Target, an antitermination protein from Aeromonas: MALKALAALAVQHFCRTVDTPGAACHPQFCRGRGVIRDLELSRLHGKVIDKTCRRCNGTGLRPIPGIQIRRAIEPLLGTLTRGEWERQWYPLYQAVLAWCHVQESEVEAFYKRVTAA

Starting antibody Fv: VH: QVQLKESGPGLVAPSQSLSITCTVSGLSLTGSNVNWVRQPPGKGLEWLGMIGNGGDKYYNSTLKSRLSISKDNSKSQIFLKMNSLQTIDDARYYCVRQHQGDHYFDYWGQGTLVTVSA VL: QAVVTQESALTTSPGETVTLTCRSSTGADAGGPYVNWVQEKPDHLFTGLIGATSNRVPGVPARFSGSLIGDKAALTITGAQTEDEAIYFCALELPDYDVFGGGTKLTVL

Structure prediction before any mutation:
Amino acid sequence: MALKALAALAVQHFCRTVDTPGAACHPQFCRGRGVIRDLELSRLHGKVIDKTCRRCNGTGLRPIPGIQIRRAIEPLLGTLTRGEWERQWYPLYQAVLAWCHVQESEVEAFYKRVTAA
Amino acid sequence: QVQLKESGPGLVAPSQSLSITCTVSGLSLTGSNVNWVRQPPGKGLEWLGMIGNGGDKYYNSTLKSRLSISKDNSKSQIFLKMNSLQTIDDARYYCVRQHQGDHYFDYWGQGTLVTVSA
Amino acid sequence: QAVVTQESALTTSPGETVTLTCRSSTGADAGGPYVNWVQEKPDHLFTGLIGATSNRVPGVPARFSGSLIGDKAALTITGAQTEDEAIYFCALELPDYDVFGGGTKLTVL
């Protein structure tokens, strides 16, 4: 029950896009790309090398506060200790969200391949 | 139950290198960025750098040529190396967990005092 | 490098509301900068209070709140208590680095 609710919440948050008003990571950071240029490594290796954006941590989307997620599931579980939240439930939420992003990326890569000239 | 513990040399000779190990227990590093911060005696905090879950690194630009941050996920350890120490590097050095989703610096180690002297 | 400025010291009394501020030389706007707040007590006891400007760390008392007021980030303690006497640091998150303010010594008399 609670696991399904957590997964549904992660999918709901995944359905935000960079075009959703206010959802794209800030322009000073990655502007929805999830990565920024690693200038030093790029110079050292003579090619474009990127690193994970430290604001969105790769999602391209502004972070959703963890308290918002925790408040949504506590009615189903009872009050969580900080340890239960940090070691069990929040990592599961993040894993579902990450899985959604991987599926999206794989579909996009396939689409680009089949439509490339 | 969450603990970060710094282990360092205490005393370092001028021009030598500093190596500090941060050992993390009670916390998965998934969902965490680990930062290094120092506090010189009687002064405020200075951010040194960060290593992300995937190993990407960020460094304080004024110190970048002397700093190296790395980690060993299998041991839950994060490492700070700083070269060419001088007395201006006297400080208490901390490893600090930053929550990736909410960005707070919520778990701090006790710090390890580093003194540069002959 | 950005410079982050905080009040050097503030004094309040138990039960009063006090606001500490954190200003960046590059300015803060509502959608851009994240400001983190950290409390230091004797002997080098650091605890996090606020992340991303307004996200309270679980377990931090509700009297602590973070916000943006104009071009500054603010930590507000609503109904200060004697145990709130401490040094408070803010940290500004920038794309390539973080910058700490100089810290505010809060005295509760």

All structures and binding outcomes here were computed, not measured. Numbering is sequential along each chain; binder residues carry VH or VL, and unprefixed residues belong to the target.

The site centred on a target loop bearing Arg54, Arg55 and Asn57. In the starting model, VL Asp98 and VL Glu93 in CDR-L3 formed salt bridges with Arg54 and Arg55, respectively. CDR-H2 lay against the strand residues Ile36, Lys51 and Thr52, while VL reached His26, Gln28 and Phe29 in another loop. CDR-H3 extended past Pro65 and Gly66 to the helical residues Arg82, Glu86 and Tyr90.

## Variant 1

The VH Tyr58Leu/VL Val57Ile/VL Asp98Asn variant was predicted to bind far less tightly than the starting design, which remained the current lead. VH Tyr58 had packed against Ile36, Lys51 and Arg54 and hydrogen-bonded to the Thr52 backbone, while VL Val57 in CDR-L2 only grazed Arg82. Leucine cannot make that hydrogen bond, and asparagine lacks the charge that paired VL Asp98 with Arg54. Either loss may have mattered, but no reliable complex emerged.

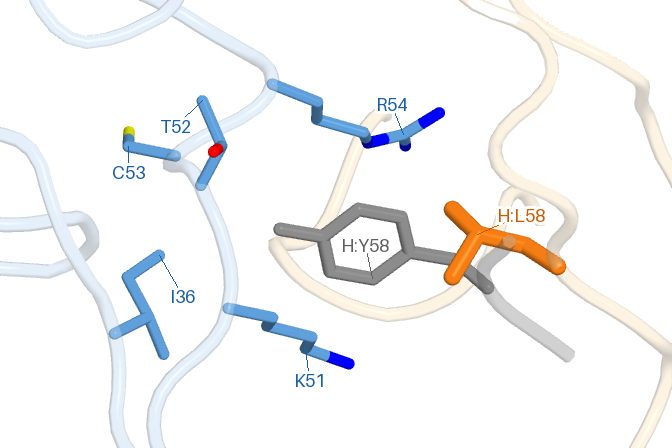
VH Tyr58Leu near Ile36, Lys51, Thr52 and Arg54, with the old side chain gray, the new one orange and target residues blue. Dashes in these pictures mark polar contacts in a single prediction; some don't hold up in repeat predictions, and the text doesn't count them.

## Variant 2

VL Tyr34Trp/VL Tyr97Ala had a roughly neutral influence on predicted binding and was not kept. In CDR-L1, tryptophan preserved the packing against Arg55 and also reached Pro63. In CDR-L3, a marginal contact with Arg54 became a hydrogen bond from the VL Ala97 backbone. The VL Gly32 backbone lost its bond to Arg55, perhaps cancelling these gains.

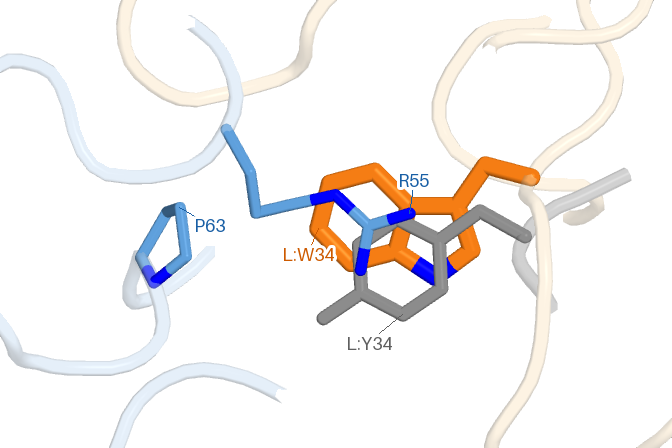
VL Tyr34Trp beside Arg55 and Pro63.

## Variant 3

Carrying VH Asn35Arg/VH Met50Leu/VH Gly101Ser/VL Asn55Pro, the binder was predicted to bind far worse than the current lead. It could not be placed with confidence. VH Met50 had rested on Arg54 and VL Asn55 on Pro65, while VH Gly101 skimmed Pro63, Ile64 and Tyr90. VH Asn35 had sat near Arg54, so an arginine there may have been repelled, although its effect was not isolated.

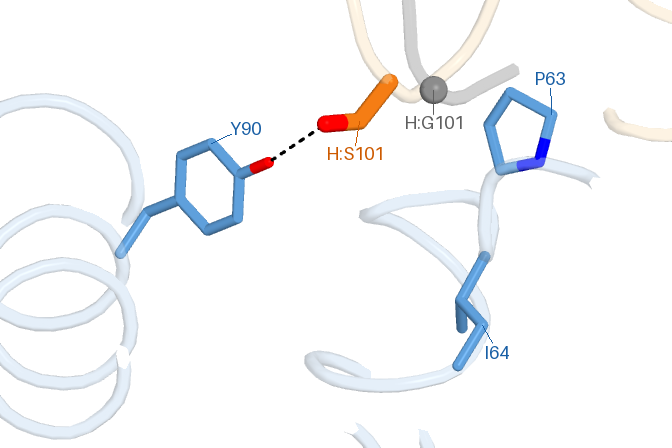
VH Gly101Ser with Pro63, Ile64 and Tyr90.

## Variant 4

The predicted affinity of VH Gly26Phe/VH Tyr58Leu/VL Asn55Ser/VL Asp98Asn came out far behind the current lead. VH Gly26 in CDR-H1 had made no steady contact, but the other substitutions removed the ring against the target strand, the amide against Pro65 and the charge facing Arg54. No dependable pose resulted. The pair shared with variant 1, VH Tyr58Leu/VL Asp98Asn, was a plausible cause.

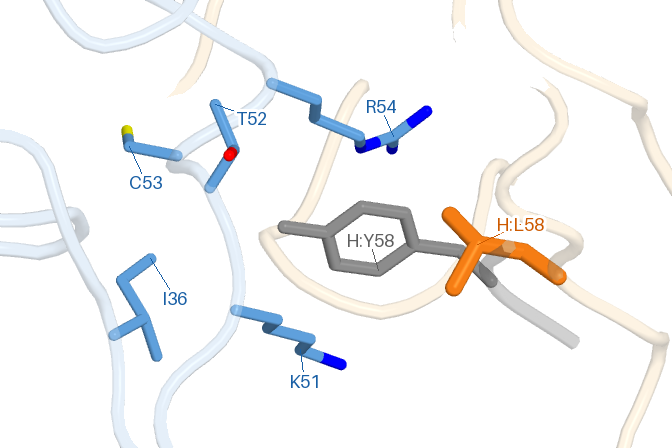
VH Tyr58Leu beside Ile36 and the Lys51 to Arg54 stretch.

## Variant 5

VH Tyr58Thr/VH Gln100Ser/VL Gly31Ala was a strongly affinity-reducing change in the model. Threonine lacks the reach of VH Tyr58, and serine is shorter than VH Gln100, which had lain against Asn57. VL Gly31 had only brushed His26 and Arg62. Lost packing may have contributed, but there was no trustworthy complex to inspect.

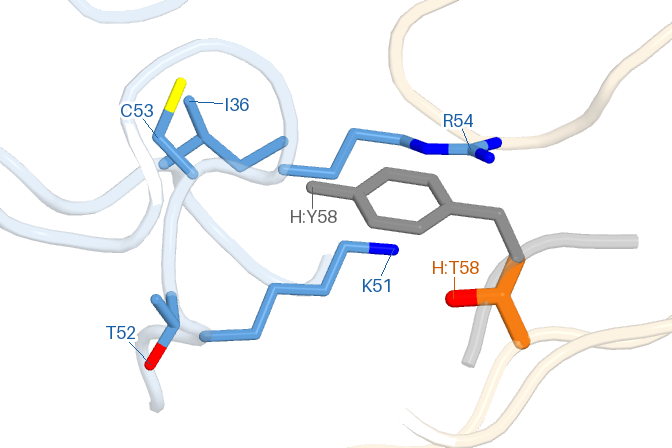
VH Tyr58Thr with Ile36, Lys51, Thr52 and Arg54.

## Variant 6

VH Asn53Ser/VL Tyr34Phe was evaluated and predicted to bind more strongly than the current lead, which it replaced. VL Tyr34 had packed against Arg55 alone, whereas phenylalanine also met His26, Gln28 and Phe29. Removing the hydroxyl may have let the ring settle among these side chains. VH Ser53 in CDR-H2 made a faint new contact with Asn57, and its share of the gain was unresolved.

Nearby, VL Pro33 gained packing against His26 and the VL Gly31 backbone bonded to Gln28, while VL Gly32 lost its bond to His26. VH His103 switched its hydrogen bond from the backbone of Arg55 to the side chain.

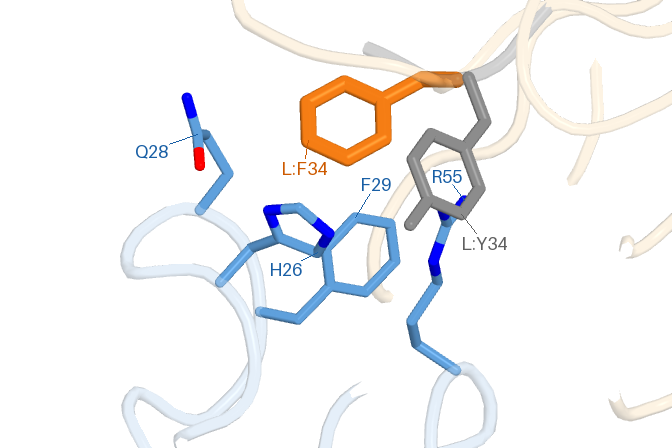
VL Tyr34Phe among His26, Gln28, Phe29 and Arg55, with the old binder laid onto the new pose.

## Variant 7

The VH Tyr58Ala/VH Asp102Arg variant was expected to bind far less tightly than the current lead. Alanine removed the ring and hydroxyl that had engaged the target strand. In CDR-H3, VH Asp102 had hydrogen-bonded to the Gly66 backbone, a role that a longer, positive side chain probably suited poorly. The variant gave no convincing bound arrangement.

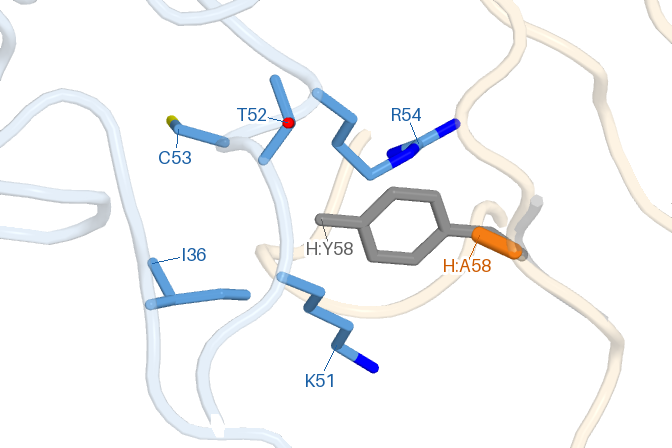
VH Tyr58Ala laid onto the earlier pose, near Ile36, Lys51, Thr52 and Arg54.

## Variant 8

VH Asn35Tyr/VL Phe34Gln disfavored predicted binding and was dropped. VH Tyr35 turned a slight contact with Arg54 into a hydrogen bond, but VH Asn33 lost its bond to Asn57. VL Gln34 kept the packing against Gln28 and Phe29 while giving up His26 and Arg55. A flexible amide seemed to span the two target loops less well than a ring.

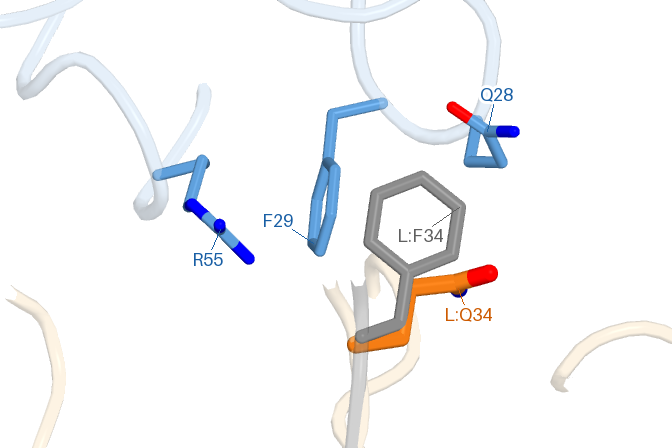
VL Phe34Gln with Gln28, Phe29 and Arg55, the old binder superimposed on the new pose.

## Variant 9

With VH Asn33Phe/VH Tyr104Arg/VL Gly31Pro, computed binding was far worse than for the current lead. Phenylalanine could not replace the hydrogen bond from VH Asn33 to Asn57, and proline may have disturbed the CDR-L1 backbone that bonded to Gln28. VH Tyr104 had no steady target contact. Without a reliable pose, these readings stayed tentative.

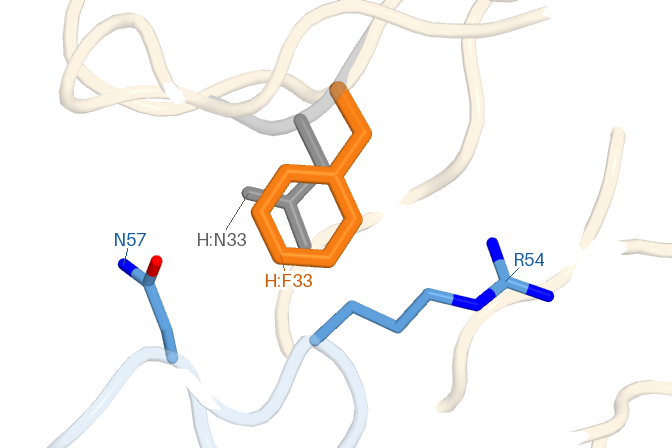
VH Asn33Phe near Arg54 and Asn57.

## Variant 10

Set against the current lead, the modelled affinity of VH Ser53Asn/VH Gly101Leu/VH His103Glu/VL Gly31Asn came out far behind. Several new contacts looked attractive: VH Leu101 packed against Tyr90 and Tyr93, VH Glu103 replaced a hydrogen bond to Arg55 with a salt bridge, and VH Arg97 and VH Asp106 paired with Glu86 and Arg82.

However, CDR-L1 lost its backbone bonds to Gln28 and Arg55 and the VL Pro33 packing against His26, while VH positions 33 and 53 lost touch with Asn57. Those losses may have outweighed the gains, though the contacts did not explain the size of the drop.

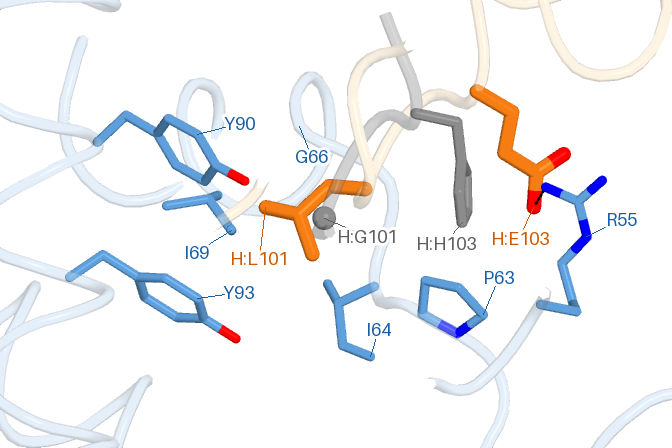
VH Gly101Leu/VH His103Glu with Arg55, Pro63, Ile64, Tyr90 and Tyr93.

## Variant 11

VL Pro33Gly/VL Phe34Tyr/VL Pro95Ser was predicted to reduce affinity sharply. VL Pro33 had engaged His26 and Arg55, VL Phe34 had spanned both target loops, and VL Pro95 had rested on Phe29. Replacing both prolines probably loosened CDR-L1 and CDR-L3, and the restored hydroxyl may have hindered ring packing. The model found no secure placement.

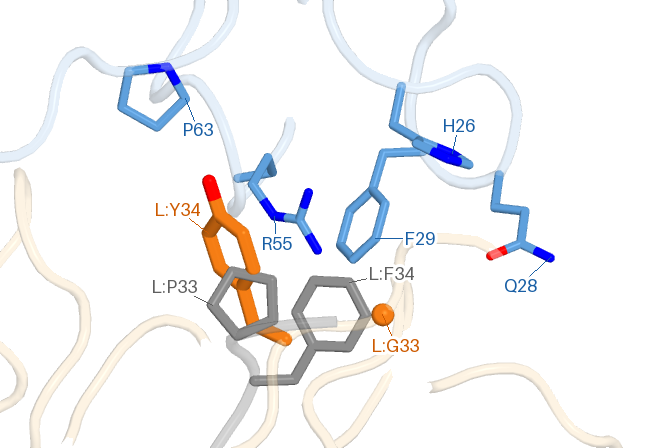
VL Pro33Gly/VL Phe34Tyr beside His26, Gln28, Phe29 and Arg55.

## Variant 12

On evaluation, VH Val34Leu/VH Tyr58Ser/VH His99Asp was predicted to bind more strongly and became the current lead. The contacts did not explain this. VH Ser58 gave up the strand contacts and only grazed Arg54, VH Asp99 lost the histidine's packing against Tyr90, and VH position 34 made no steady contact before or after. VH Asn33 also lost its bond to Asn57, and VH Gln100 its packing there. Added negative charge may have suited the arginine-rich site. In this background, at least, VH Tyr58 was dispensable.

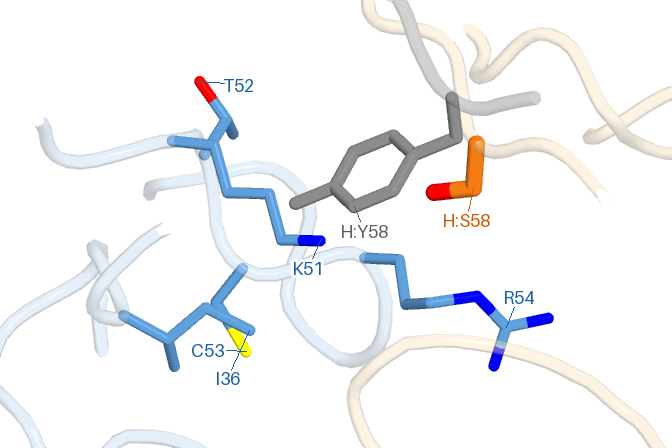
VH Tyr58Ser near Ile36, Lys51, Thr52 and Arg54.

## Variant 13

The VH Gly52Pro/VH Lys57Ile/VH Ser58Tyr/VH Tyr107Arg variant bound more tightly in the model and was carried forward as the current lead. The restored VH Tyr58 packed against Lys51 and Arg54 and bonded to the Thr52 backbone. VH Pro52 still only brushed Asn57 and VH Ile57 stayed out of contact, so any effect of theirs was probably indirect.

VH Arg107 traded the tyrosine's packing and hydrogen bonds with Arg82 and Glu86 for a salt bridge to Glu86, despite the nearby positive charge of Arg82. VH Asp56 gained contacts with Lys51 and the Thr52 backbone, and VH Asp99 bonded to Tyr90. No single substitution could be credited.

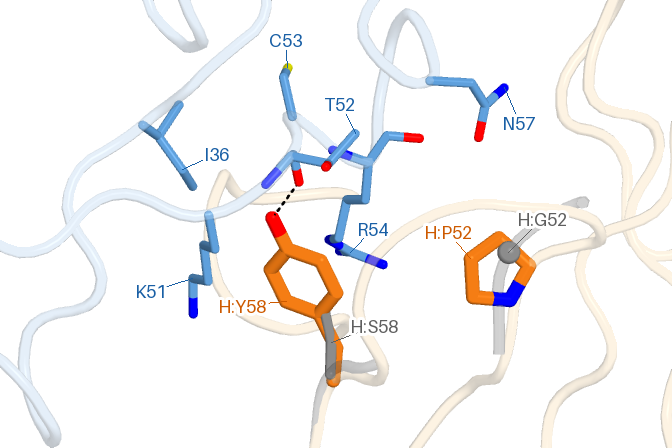
VH Gly52Pro/VH Ser58Tyr with Lys51, Thr52, Arg54 and Asn57.

## Variant 14

VH Arg107Leu/VL Leu94Tyr disfavored computed binding and was not retained. Leucine packed against Arg82 but could not form the salt bridge to Glu86, which paired with VH Arg97 instead. VL Tyr94 kept the backbone bond to Arg54. Although VH Ser53 gained a bond to Asn57, VH Gln100 lost its hold there and VH Asp99 lost its bond to Tyr90, suggesting a less favorable seating of CDR-H3.

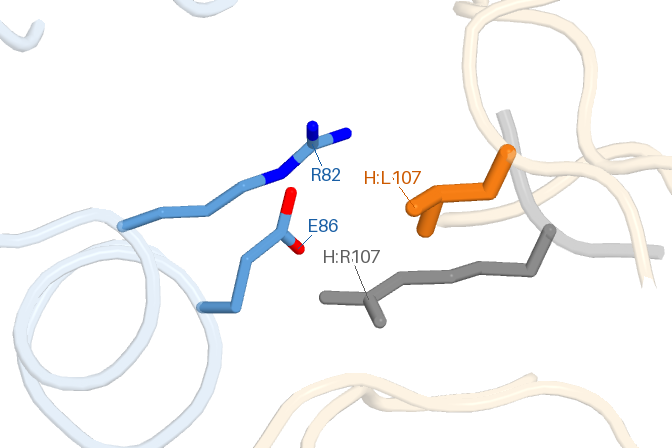
VH Arg107Leu beside Arg82 and Glu86.

## Variant 15

Carrying VH Tyr58Ala/VH Gln100Val/VH Asp102Lys/VH His103Asn, the binder was expected to bind far worse than the current lead. The replaced residues had hydrogen-bonded to Thr52, Asn57, Gly66 and Arg55, respectively. Alanine and valine side chains cannot make such bonds, and lysine reversed the charge beside Gly66, as arginine had in variant 7. The combined disruption plausibly explained why no reliable complex formed.

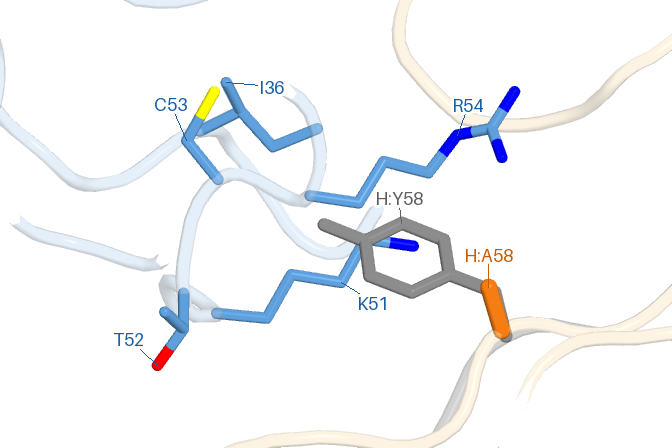
VH Tyr58Ala superimposed on the earlier pose, with Ile36, Lys51, Thr52 and Arg54.

## Variant 16

The predicted affinity of VH Gly55Leu/VH Asp99Asn/VL Glu93Asp/VL Pro95Tyr fell far behind the current lead. VL Glu93 and VL Pro95 had both packed against Phe29. The shorter aspartate may have missed the Arg55 salt bridge, and tyrosine may have crowded the loop. VH Asp99 had engaged Tyr90, and VH Gly55 had skimmed Thr52. The pose was too uncertain to distinguish these effects.

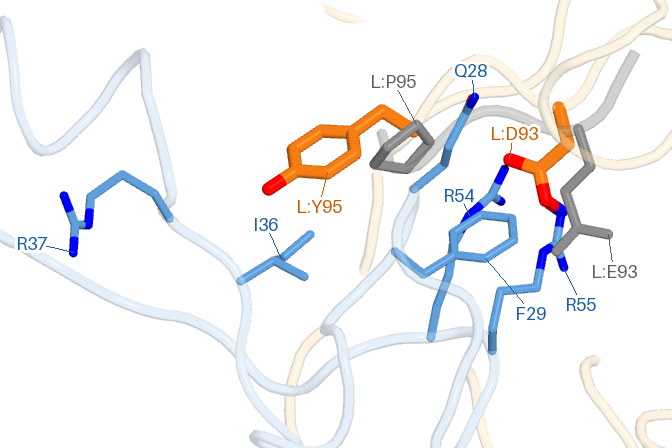
VL Glu93Asp/VL Pro95Tyr near Gln28, Phe29, Arg54 and Arg55.

## Variant 17

VH Pro52Tyr/VL Pro33Tyr/VL Pro58Leu was modelled as an affinity-reducing change and was not kept. Each larger side chain found packing: VH Tyr52 against Asn57, VL Tyr33 against Gln28 instead of His26, and VL Leu58 in CDR-L2 against Arg70, Arg82 and Trp85. However, the backbone bonds from VL position 33 to Arg55 and VL position 58 to Arg82 disappeared, and VH Asp56 left Lys51 and Thr52 for Asn57. The new contacts apparently did not compensate.

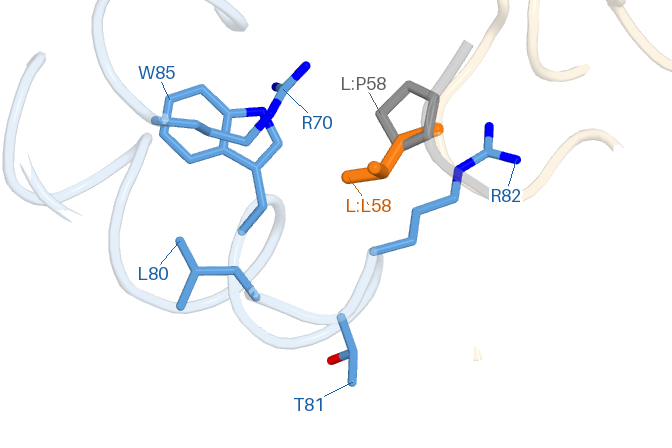
VL Pro58Leu with Arg70, Arg82 and Trp85.

## Best design

Variant 13 was the overall best, predicted to bind far better than the start. It carried VH Val34Leu/VH Gly52Pro/VH Asn53Ser/VH Lys57Ile/VH His99Asp/VH Tyr107Arg/VL Tyr34Phe, with VH Tyr58 replaced and then restored.

Final sequence: VH: QVQLKESGPGLVAPSQSLSITCTVSGLSLTGSNLNWVRQPPGKGLEWLGMIPSGGDIYYNSTLKSRLSISKDNSKSQIFLKMNSLQTIDDARYYCVRQDQGDHYFDRWGQGTLVTVSA VL: QAVVTQESALTTSPGETVTLTCRSSTGADAGGPFVNWVQEKPDHLFTGLIGATSNRVPGVPARFSGSLIGDKAALTITGAQTEDEAIYFCALELPDYDVFGGGTKLTVL

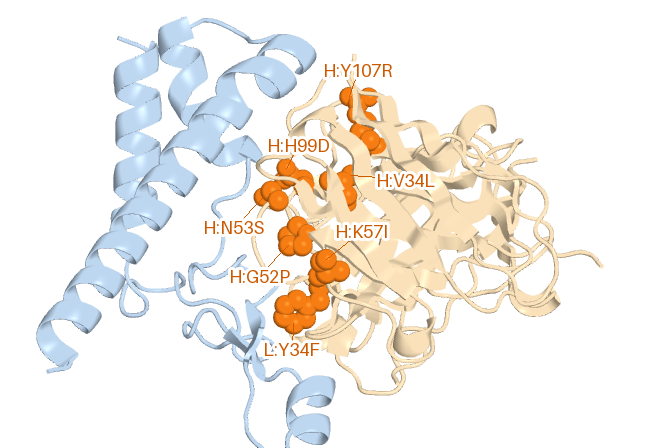
The final complex, with the target pale blue, the binder pale orange and side chains that differ from the start as orange spheres.

## What the predictions favored

Substitutions always came in groups, so preferences at single positions remained inferences. The predictions favored acidic side chains facing the target's basic residues: VL Asp98 at Arg54, VL Glu93 at Arg55 and VL Asp96 at Lys51. Against the His26 to Phe29 loop, they favored a nonpolar ring at VL position 34, supported by VL Pro33 and VL Pro95.

Along the strand, VH Asp56 and VH Tyr58 supplied hydrogen bonds and packing, with VH Met50 against Arg54. Serine at VH position 58 appeared in an improved design, whereas variants with leucine, threonine or alanine fared badly. CDR-H3 did best with polar partners: VH Asp99 for Tyr90, VH Gln100 for Asn57, VH Asp102 for Gly66, VH His103 for Arg55 and VH Arg107 for Glu86.

The predictions argued against neutralizing VL Asp98, placing positive charge at VH position 102 or replacing the interface prolines of VL. They also disfavored extra bulk or salt bridges gained at the expense of the backbone hydrogen bonds of CDR-L1.